Q: How does a small helical protein grip beta strands where greasy side chains lie among charged ones and polar backbone groups?

A: It has to cover nonpolar surface while finding partners for the polar groups it buries. The target here is an outer membrane protein beta-barrel domain-containing protein from Sphingobacterium, and the design is a 69-residue minibinder. All structures and binding outcomes here are computed, not measured.

Q: Take this target sequence: MLKKLLSGISFSLLTLSGTSLYAQQNNSGSYEIELSFTPLAESTIGPRRSLMGAGSDASKNYIAGLLRVGYHYNEIWSFGVGLGYSHQNITTTSAIVDPSVERMQYSSELSIWEFPLDARVKFLKYLYANAGPMLHIQQNSNSHVDKQNGIGFHIGLGAKIPLSQQFAVTLSPHYKTYSLIPFQSGRNYDRVQVLGIAVGLNYRFAKD

And this starting binder: SLRFTKMLLKQLNVIHAVLKYQKNLDLQEGDYEEAYKVDQLIDYVDDQKYDVKVYAKARYGYDADDDDD

A model of the two together, with the target as the first chain:
Amino acid sequence: MLKKLLSGISFSLLTLSGTSLYAQQNNSGSYEIELSFTPLAESTIGPRRSLMGAGSDASKNYIAGLLRVGYHYNEIWSFGVGLGYSHQNITTTSAIVDPSVERMQYSSELSIWEFPLDARVKFLKYLYANAGPMLHIQQNSNSHVDKQNGIGFHIGLGAKIPLSQQFAVTLSPHYKTYSLIPFQSGRNYDRVQVLGIAVGLNYRFAKD
Amino acid sequence: SLRFTKMLLKQLNVIHAVLKYQKNLDLQEGDYEEAYKVDQLIDYVDDQKYDVKVYAKARYGYDADDDDD
């Protein structure tokens, strides 16, 4: 049901994106830089199926930052590359089947460098949608989760609300999945998924 | 999971707020055709919020209306 709802939302937004086809070209050929943070997010960690019953991974305190450089191909499309860093804490709790044994909790950190590429499409005066692959490399070790090195994917929506001719505030609900193509072998490789809301500041370079 | 469902509702609330901001700007500029299109998107988002709230209550017993107000 949740997968069906997400698919329905995505399909409907694509259908409505036809309204952006009438946008005028005002930003063609310009560059922008964007610094954003994701202070609100939820993350799950585990194989494609959720972990049920005994022992589980629980992630907490997710936070991320991203620096993006973008190029406006025309008024509708822009393309960008980014450098990001995410951090979260993982708590794994062992299953208890013996009442005389205390539950074991393991705490570890998951810190990941992220190098996303994106295509961003404008579809109203201030709204956009974006998606793309994301190269990622886990910085730390000793996690109870498989090492998150690989190629993931991100998709999101956003608003770019101008403050001036050069500055805008961005607000971007988005989804990320890590290790869609992991660099280490393993068909049951742990995958990290994130739903988040990023806030950022966008600076558009003036054309000459 | 319930955590993801709550986050999805937060994301939809953000989208709703941005669309209302866009609509208000369009009305101030007299762009009533665009304001009408934005209203249709707001209605769509409200429908999606309702579907997610129904799912959350059915699957997890979570009443989102109590937490949003």

Where does the binder mutant Y21E/E29Y land relative to the start?

A: Far below it, with no reliable binding pose predicted. In the binder's first helix, Y21 grazes target I161 and E29 forms a salt bridge with target K125. Losing that bridge or putting a charge beside isoleucine could each be responsible.

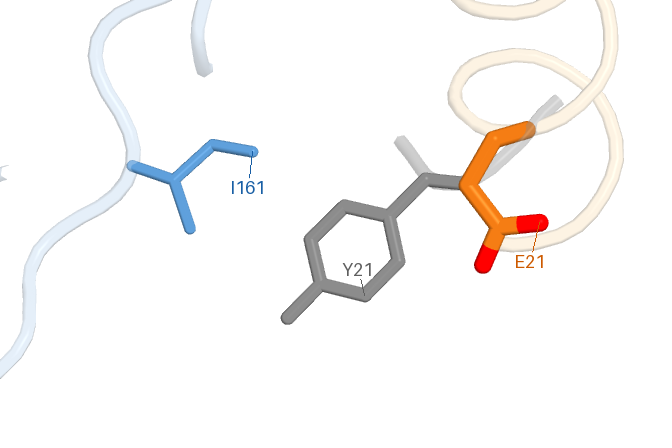
Y21E near target I161, with the old side chain gray, the new one orange and target residues blue. The close-ups each come from a single predicted structure, whose polar contacts are dashed; the description keeps to bonds found in a majority of the models.

Q: Following Q11M/I15V, how does binding compare?

A: It is predicted to be far worse, without a settled pose. Binder Q11, in the first helix, hydrogen-bonds to the backbone of target H174 and G196, which methionine cannot reproduce. Valine also shortens binder I15, which rests against target L157 and P173. Either loss may matter.

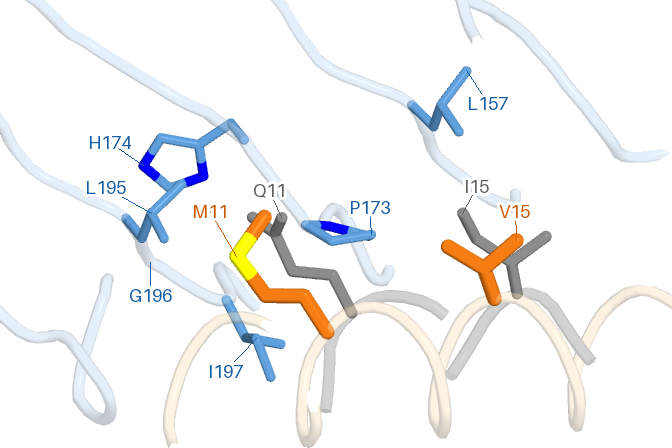
Q11M/I15V with target L157, P173, H174 and G196.

Q: How would you categorise D26L/V52S?

A: As affinity-enhancing in the model, making this the best design so far. Binder D26, in the first helix, gives up a salt bridge to target K125, and V52, in the second, a glancing contact with target L5. Neither replacement makes a lasting contact, so the contacts leave the gain unexplained.

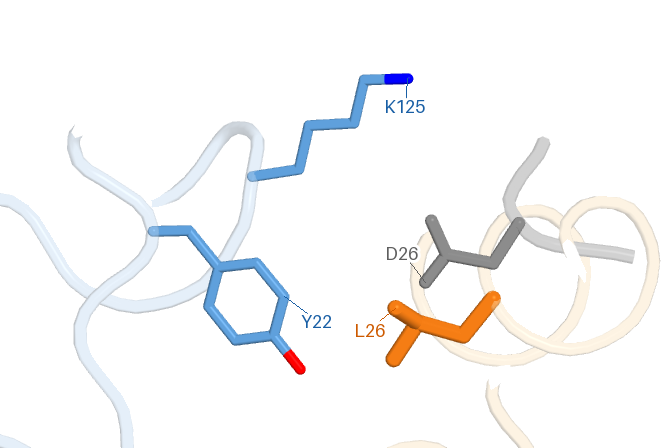
D26L with target Y22 and K125.

Q: Built on that design, is R3N/M7L a stronger binder or a weaker one?

A: A weaker one, by prediction. Early in the first helix, N3 still meets target E42 but lacks arginine's hydrogen bond to the target's S59 backbone. Binder L7 keeps target A41, E42 and L195 but loses L40, G196 and I197. Both replacements may lack the necessary reach.

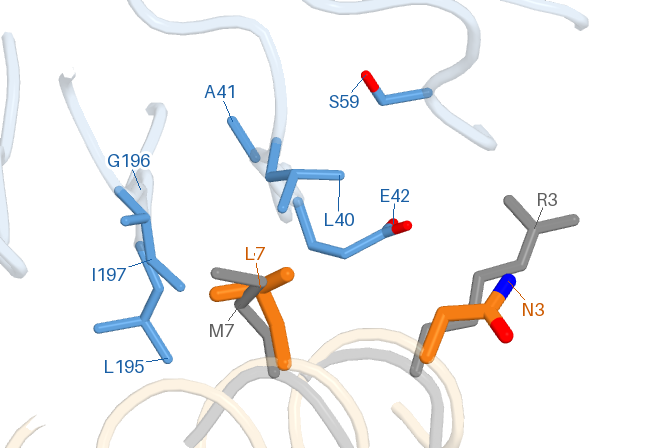
R3N/M7L with target L40, E42, S59, L195 and I197.

Q: Is the binder improved by E29R/D31Y?

A: It appears not; predicted binding is far worse, and the pose becomes uncertain. Binder D31, in the loop, has no stable target contact in the best design so far. E29 pairs with target K125, so arginine plausibly turns attraction into repulsion, though its effect is not isolated.

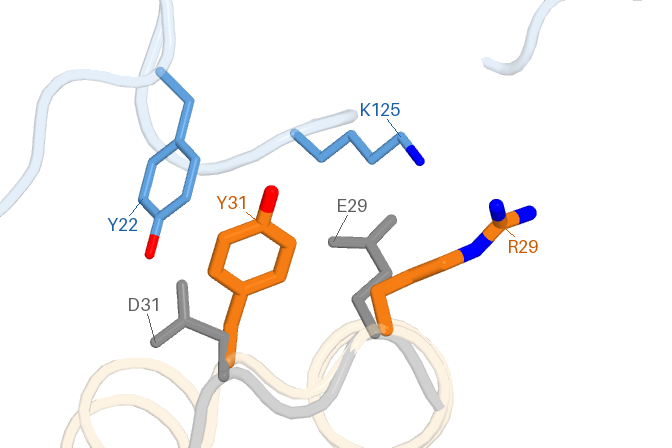
E29R/D31Y overlaid on the earlier pose, with target Y22 and K125.

Q: Is Q11W/L26V expected to increase affinity?

A: No; a large decrease is expected, with no dependable pose. Binder L26 has no persistent contact to lose, which points suspicion at Q11W. Tryptophan may crowd target P173, L195 and I197 while sacrificing glutamine's hydrogen bonds to the backbone.

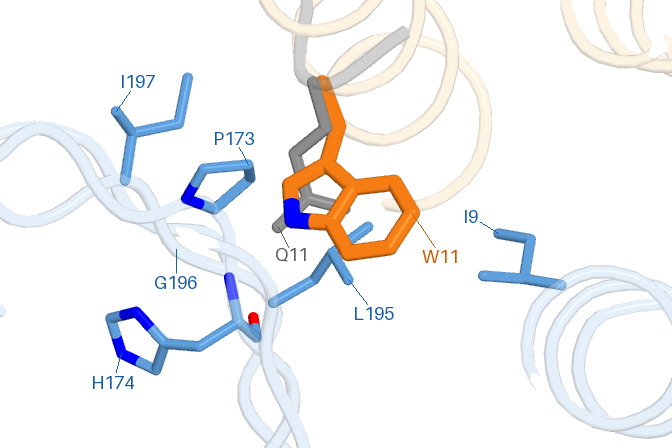
Q11W with target P173, H174, L195, G196 and I197.

Q: Where does L8F/N24D land?

A: Above the best design so far in predicted binding, so both changes carry forward. In the first helix, L8 only brushes target L195, whereas F8 packs against target M1, L5 and L195. Binder position 24 has no steady contact either way. The larger ring plausibly helps, though it is not tested alone. Meanwhile, binder F4 gains target M1, and binder R3 loses its hydrogen bond to target S59.

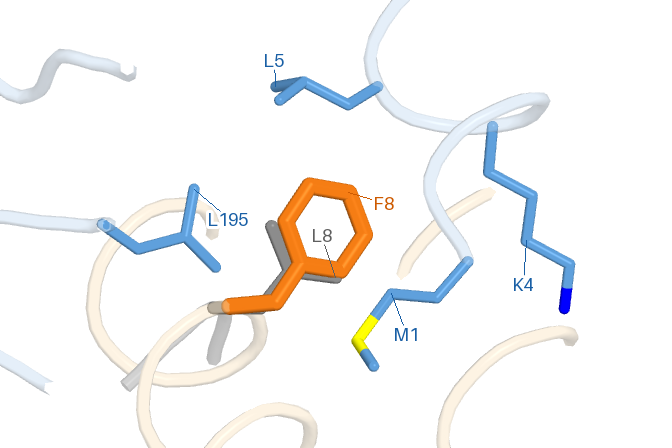
L8F with target M1, K4, L5 and L195.

Q: How does binding compare after L25R/E34Q?

A: It is computed to be far worse, and no convincing pose emerges. Binder L25, in the first helix, lies against target Y126, and binder E34, in the second, against target Y22. Arginine may spoil a nonpolar contact, but this mutant cannot separate the two changes.

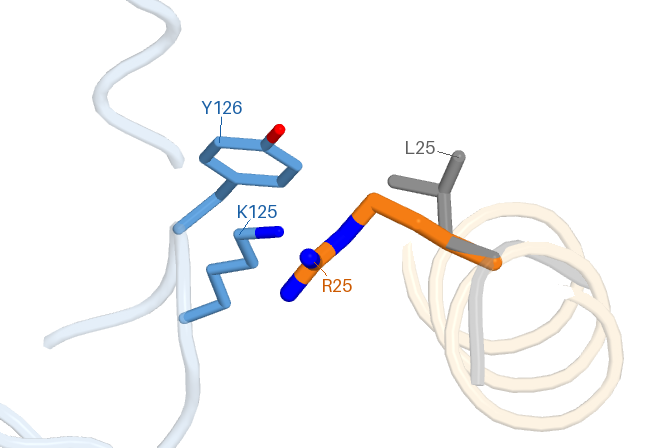
L25R overlaid on the earlier pose, with target K125 and Y126.

Q: Is Q22I/E34Q affinity-enhancing, reducing or neutral?

A: Enhancing, by prediction, and it becomes the best design so far. Binder Q22, in the first helix, contacts target L124 and hydrogen-bonds to the target's Y126 backbone; isoleucine instead nestles against target Y126, L127 and I161, a suitably greasy patch. Binder Q34 leaves target Y22 for L124 and K125, hydrogen-bonding to the latter's backbone.

Elsewhere, binder R3 regains its bonds to target E42 and S59, while packing shifts along the first helix. Neither change earns sole credit, but E34Q's presence here suggests that L25R harms the previous mutant.

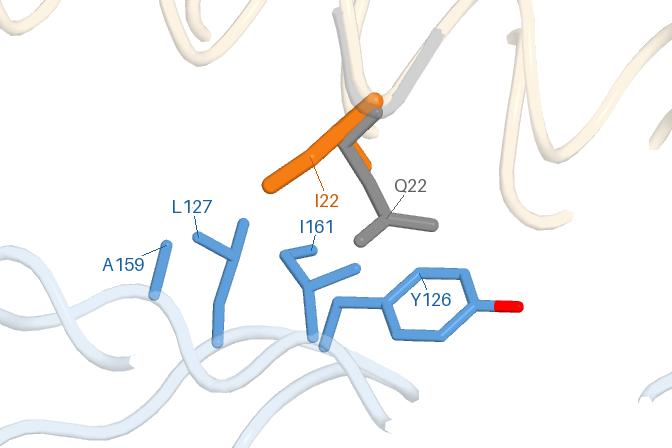
Q22I with target Y126, L127, A159 and I161, the old binder overlaid on the new pose.

Q: Which describes V14F/V18L, stronger or weaker?

A: Neither; predicted binding is about equal, and the valines stay. In the first helix, F14 adds target P173 to L171 and I197, while binder L18 adds target A159 to L171. Binder I22 loses target I161, perhaps offsetting the extra packing.

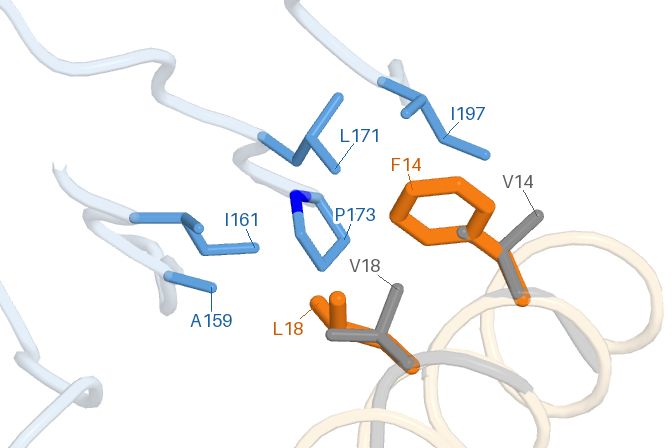
V14F/V18L with target A159, L171, P173 and I197, the old binder overlaid on the new pose.

Q: Does I22Y/E29F improve the binder?

A: Apparently not; modelled binding falls sharply and no clear pose remains. Tyrosine may be too bulky where binder I22 meets target Y126, L127 and I161. Phenylalanine also cannot keep binder E29's salt bridge to target K125 or its hydrogen bond to target Y126.

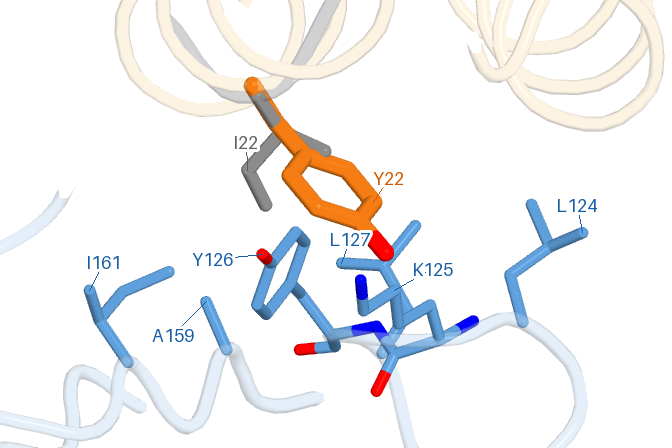
I22Y overlaid on the earlier pose, with target Y126, L127 and I161.

Q: Should F4M/V14K raise affinity?

A: No; a large drop is expected, with the pose unresolved. Binder F4, early in the first helix, covers target E42, T44, Q193, V194 and L195. Methionine may not replace that broad ring, and lysine at binder position 14 would bring charge against the target's nonpolar L171 and I197.

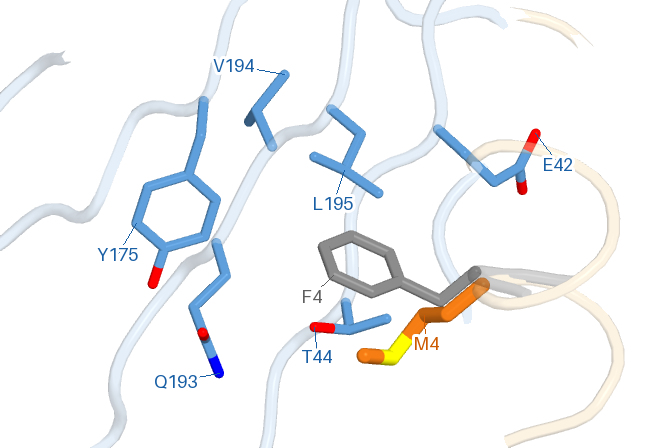
F4M overlaid on the earlier pose, with target E42, T44, Q193, V194 and L195.

Q: Where does K10V/E33D land?

A: On par in the predictions, so it is not kept. Binder K10, in the first helix, skims target I197, and valine only skims target L40 and I197. Binder position 33, in the second helix, has no regular partner with either acid. Both positions seem peripheral.

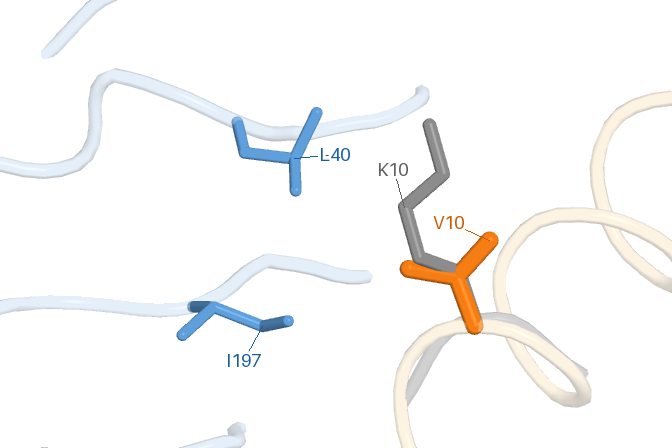
K10V with target L40 and I197.

Q: Following Q11I/E29Y, how does the binder compare?

A: It is predicted to bind far worse and cannot be placed reliably. Isoleucine removes the amide that bonds to the backbone of target H174 and G196, and tyrosine removes the charge that pairs with target K125. Both look like polar anchors, although their contributions remain entangled.

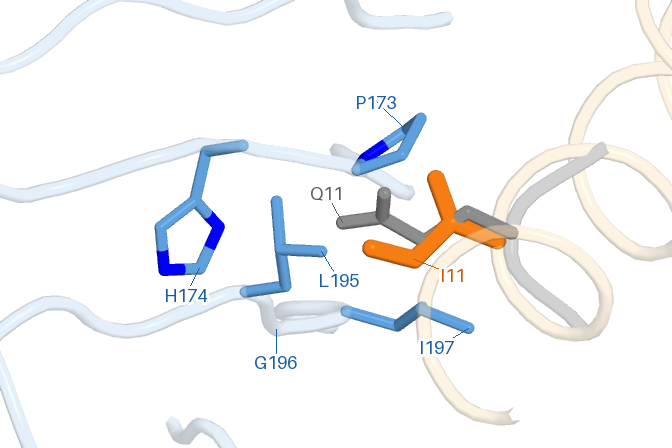
Q11I overlaid on the earlier pose, with target P173, H174 and G196.

Q: Which category fits M7Q/F8M?

A: Affinity-reducing, according to the model. Binder Q7 gains hydrogen bonds to the backbone of target L40 and L195, but loses methionine's packing against target L40, G196 and I197. Binder M8 contacts target M1 and L195, whereas F8 by now only grazes the latter. The new contacts seemingly fail to repay the lost packing and the cost of burying an amide.

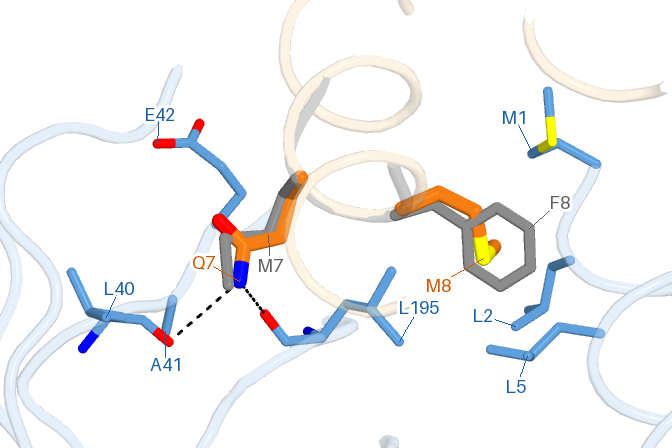
M7Q/F8M with target M1, L40, E42 and L195, the old binder overlaid on the new pose.

Q: Is V18I/Q34D stronger or weaker?

A: Neither; computed binding is comparable, and the best design so far stands. Binder I18 adds target A159 to L171. Binder D34 keeps target L124 but loses the packing and backbone hydrogen bond with target K125. Possibly compensating, binder D31 forms a salt bridge with that lysine, and binder V38 meets target L124.

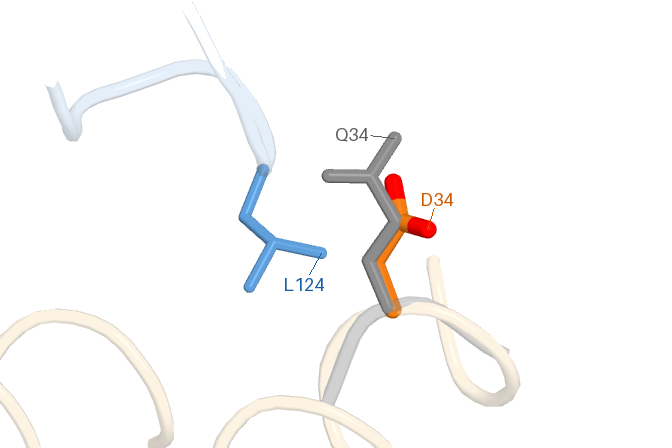
Q34D with target L124, the old binder overlaid on the new pose.

Q: Is the binder improved by V14M/Q34T?

A: It appears not; predicted binding worsens greatly, leaving no trustworthy pose. Binder V14 sits against target L171 and I197, and binder Q34 against target L124 and K125. Yet other mutants tolerate phenylalanine at 14 and aspartate at 34, so neither added bulk nor the lost hydrogen bond readily explains this.

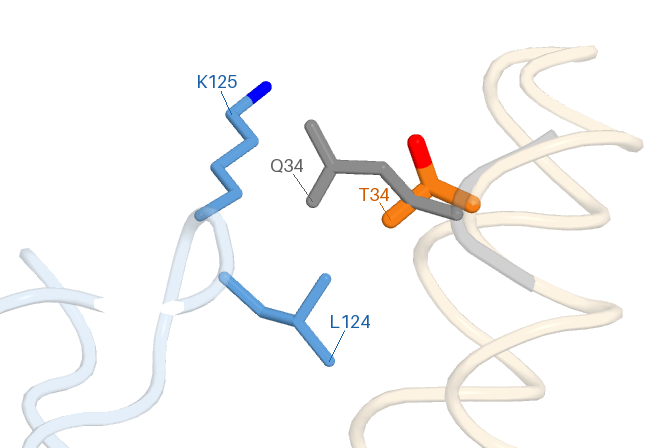
Q34T overlaid on the earlier pose, with target L124 and K125.

Q: Which design is best overall?

A: The one carrying L8F/Q22I/N24D/D26L/E34Q/V52S. It has a confidently modelled interface and is predicted to bind far better than the start.

Its sequence is: SLRFTKMFLKQLNVIHAVLKYIKDLLLQEGDYEQAYKVDQLIDYVDDQKYDSKVYAKARYGYDADDDDD

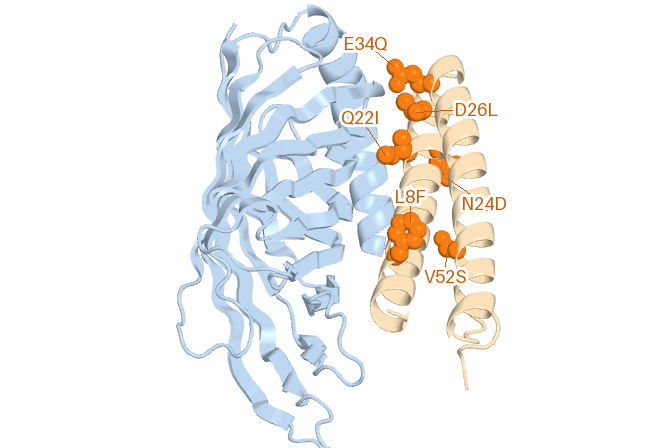
The final complex, with the target pale blue, the binder pale orange and side chains that differ from the start as orange spheres.

Q: What does this target want from a binder?

A: The predictions favor a mostly nonpolar face on the first helix, held by well-placed polar groups. Since the changes come in pairs, each position's preference is an inference. On the binder, aromatic F4 and long, flexible M7 cover the strands around target E42 and L195, with F8 alongside. Binder V14, I15 and V18 supply nonpolar packing around target L171 and P173, and binder I22, L25 and L26 gather around target Y126.

The favored polar groups are binder R3 for target E42 and S59, the binder's Q11 amide for the backbone of target H174 and G196, and the binder's E29 acid for target K125 and Y126. From the second helix, binder Q34 reaches target L124 and K125, though its hydrogen bond appears dispensable.

The predictions argue against replacing binder Q11 or E29, making position 7 shorter or polar, or putting positive charge at 14 or 25. Simply enlarging the nonpolar side chains at 14 and 18 brings no expected gain.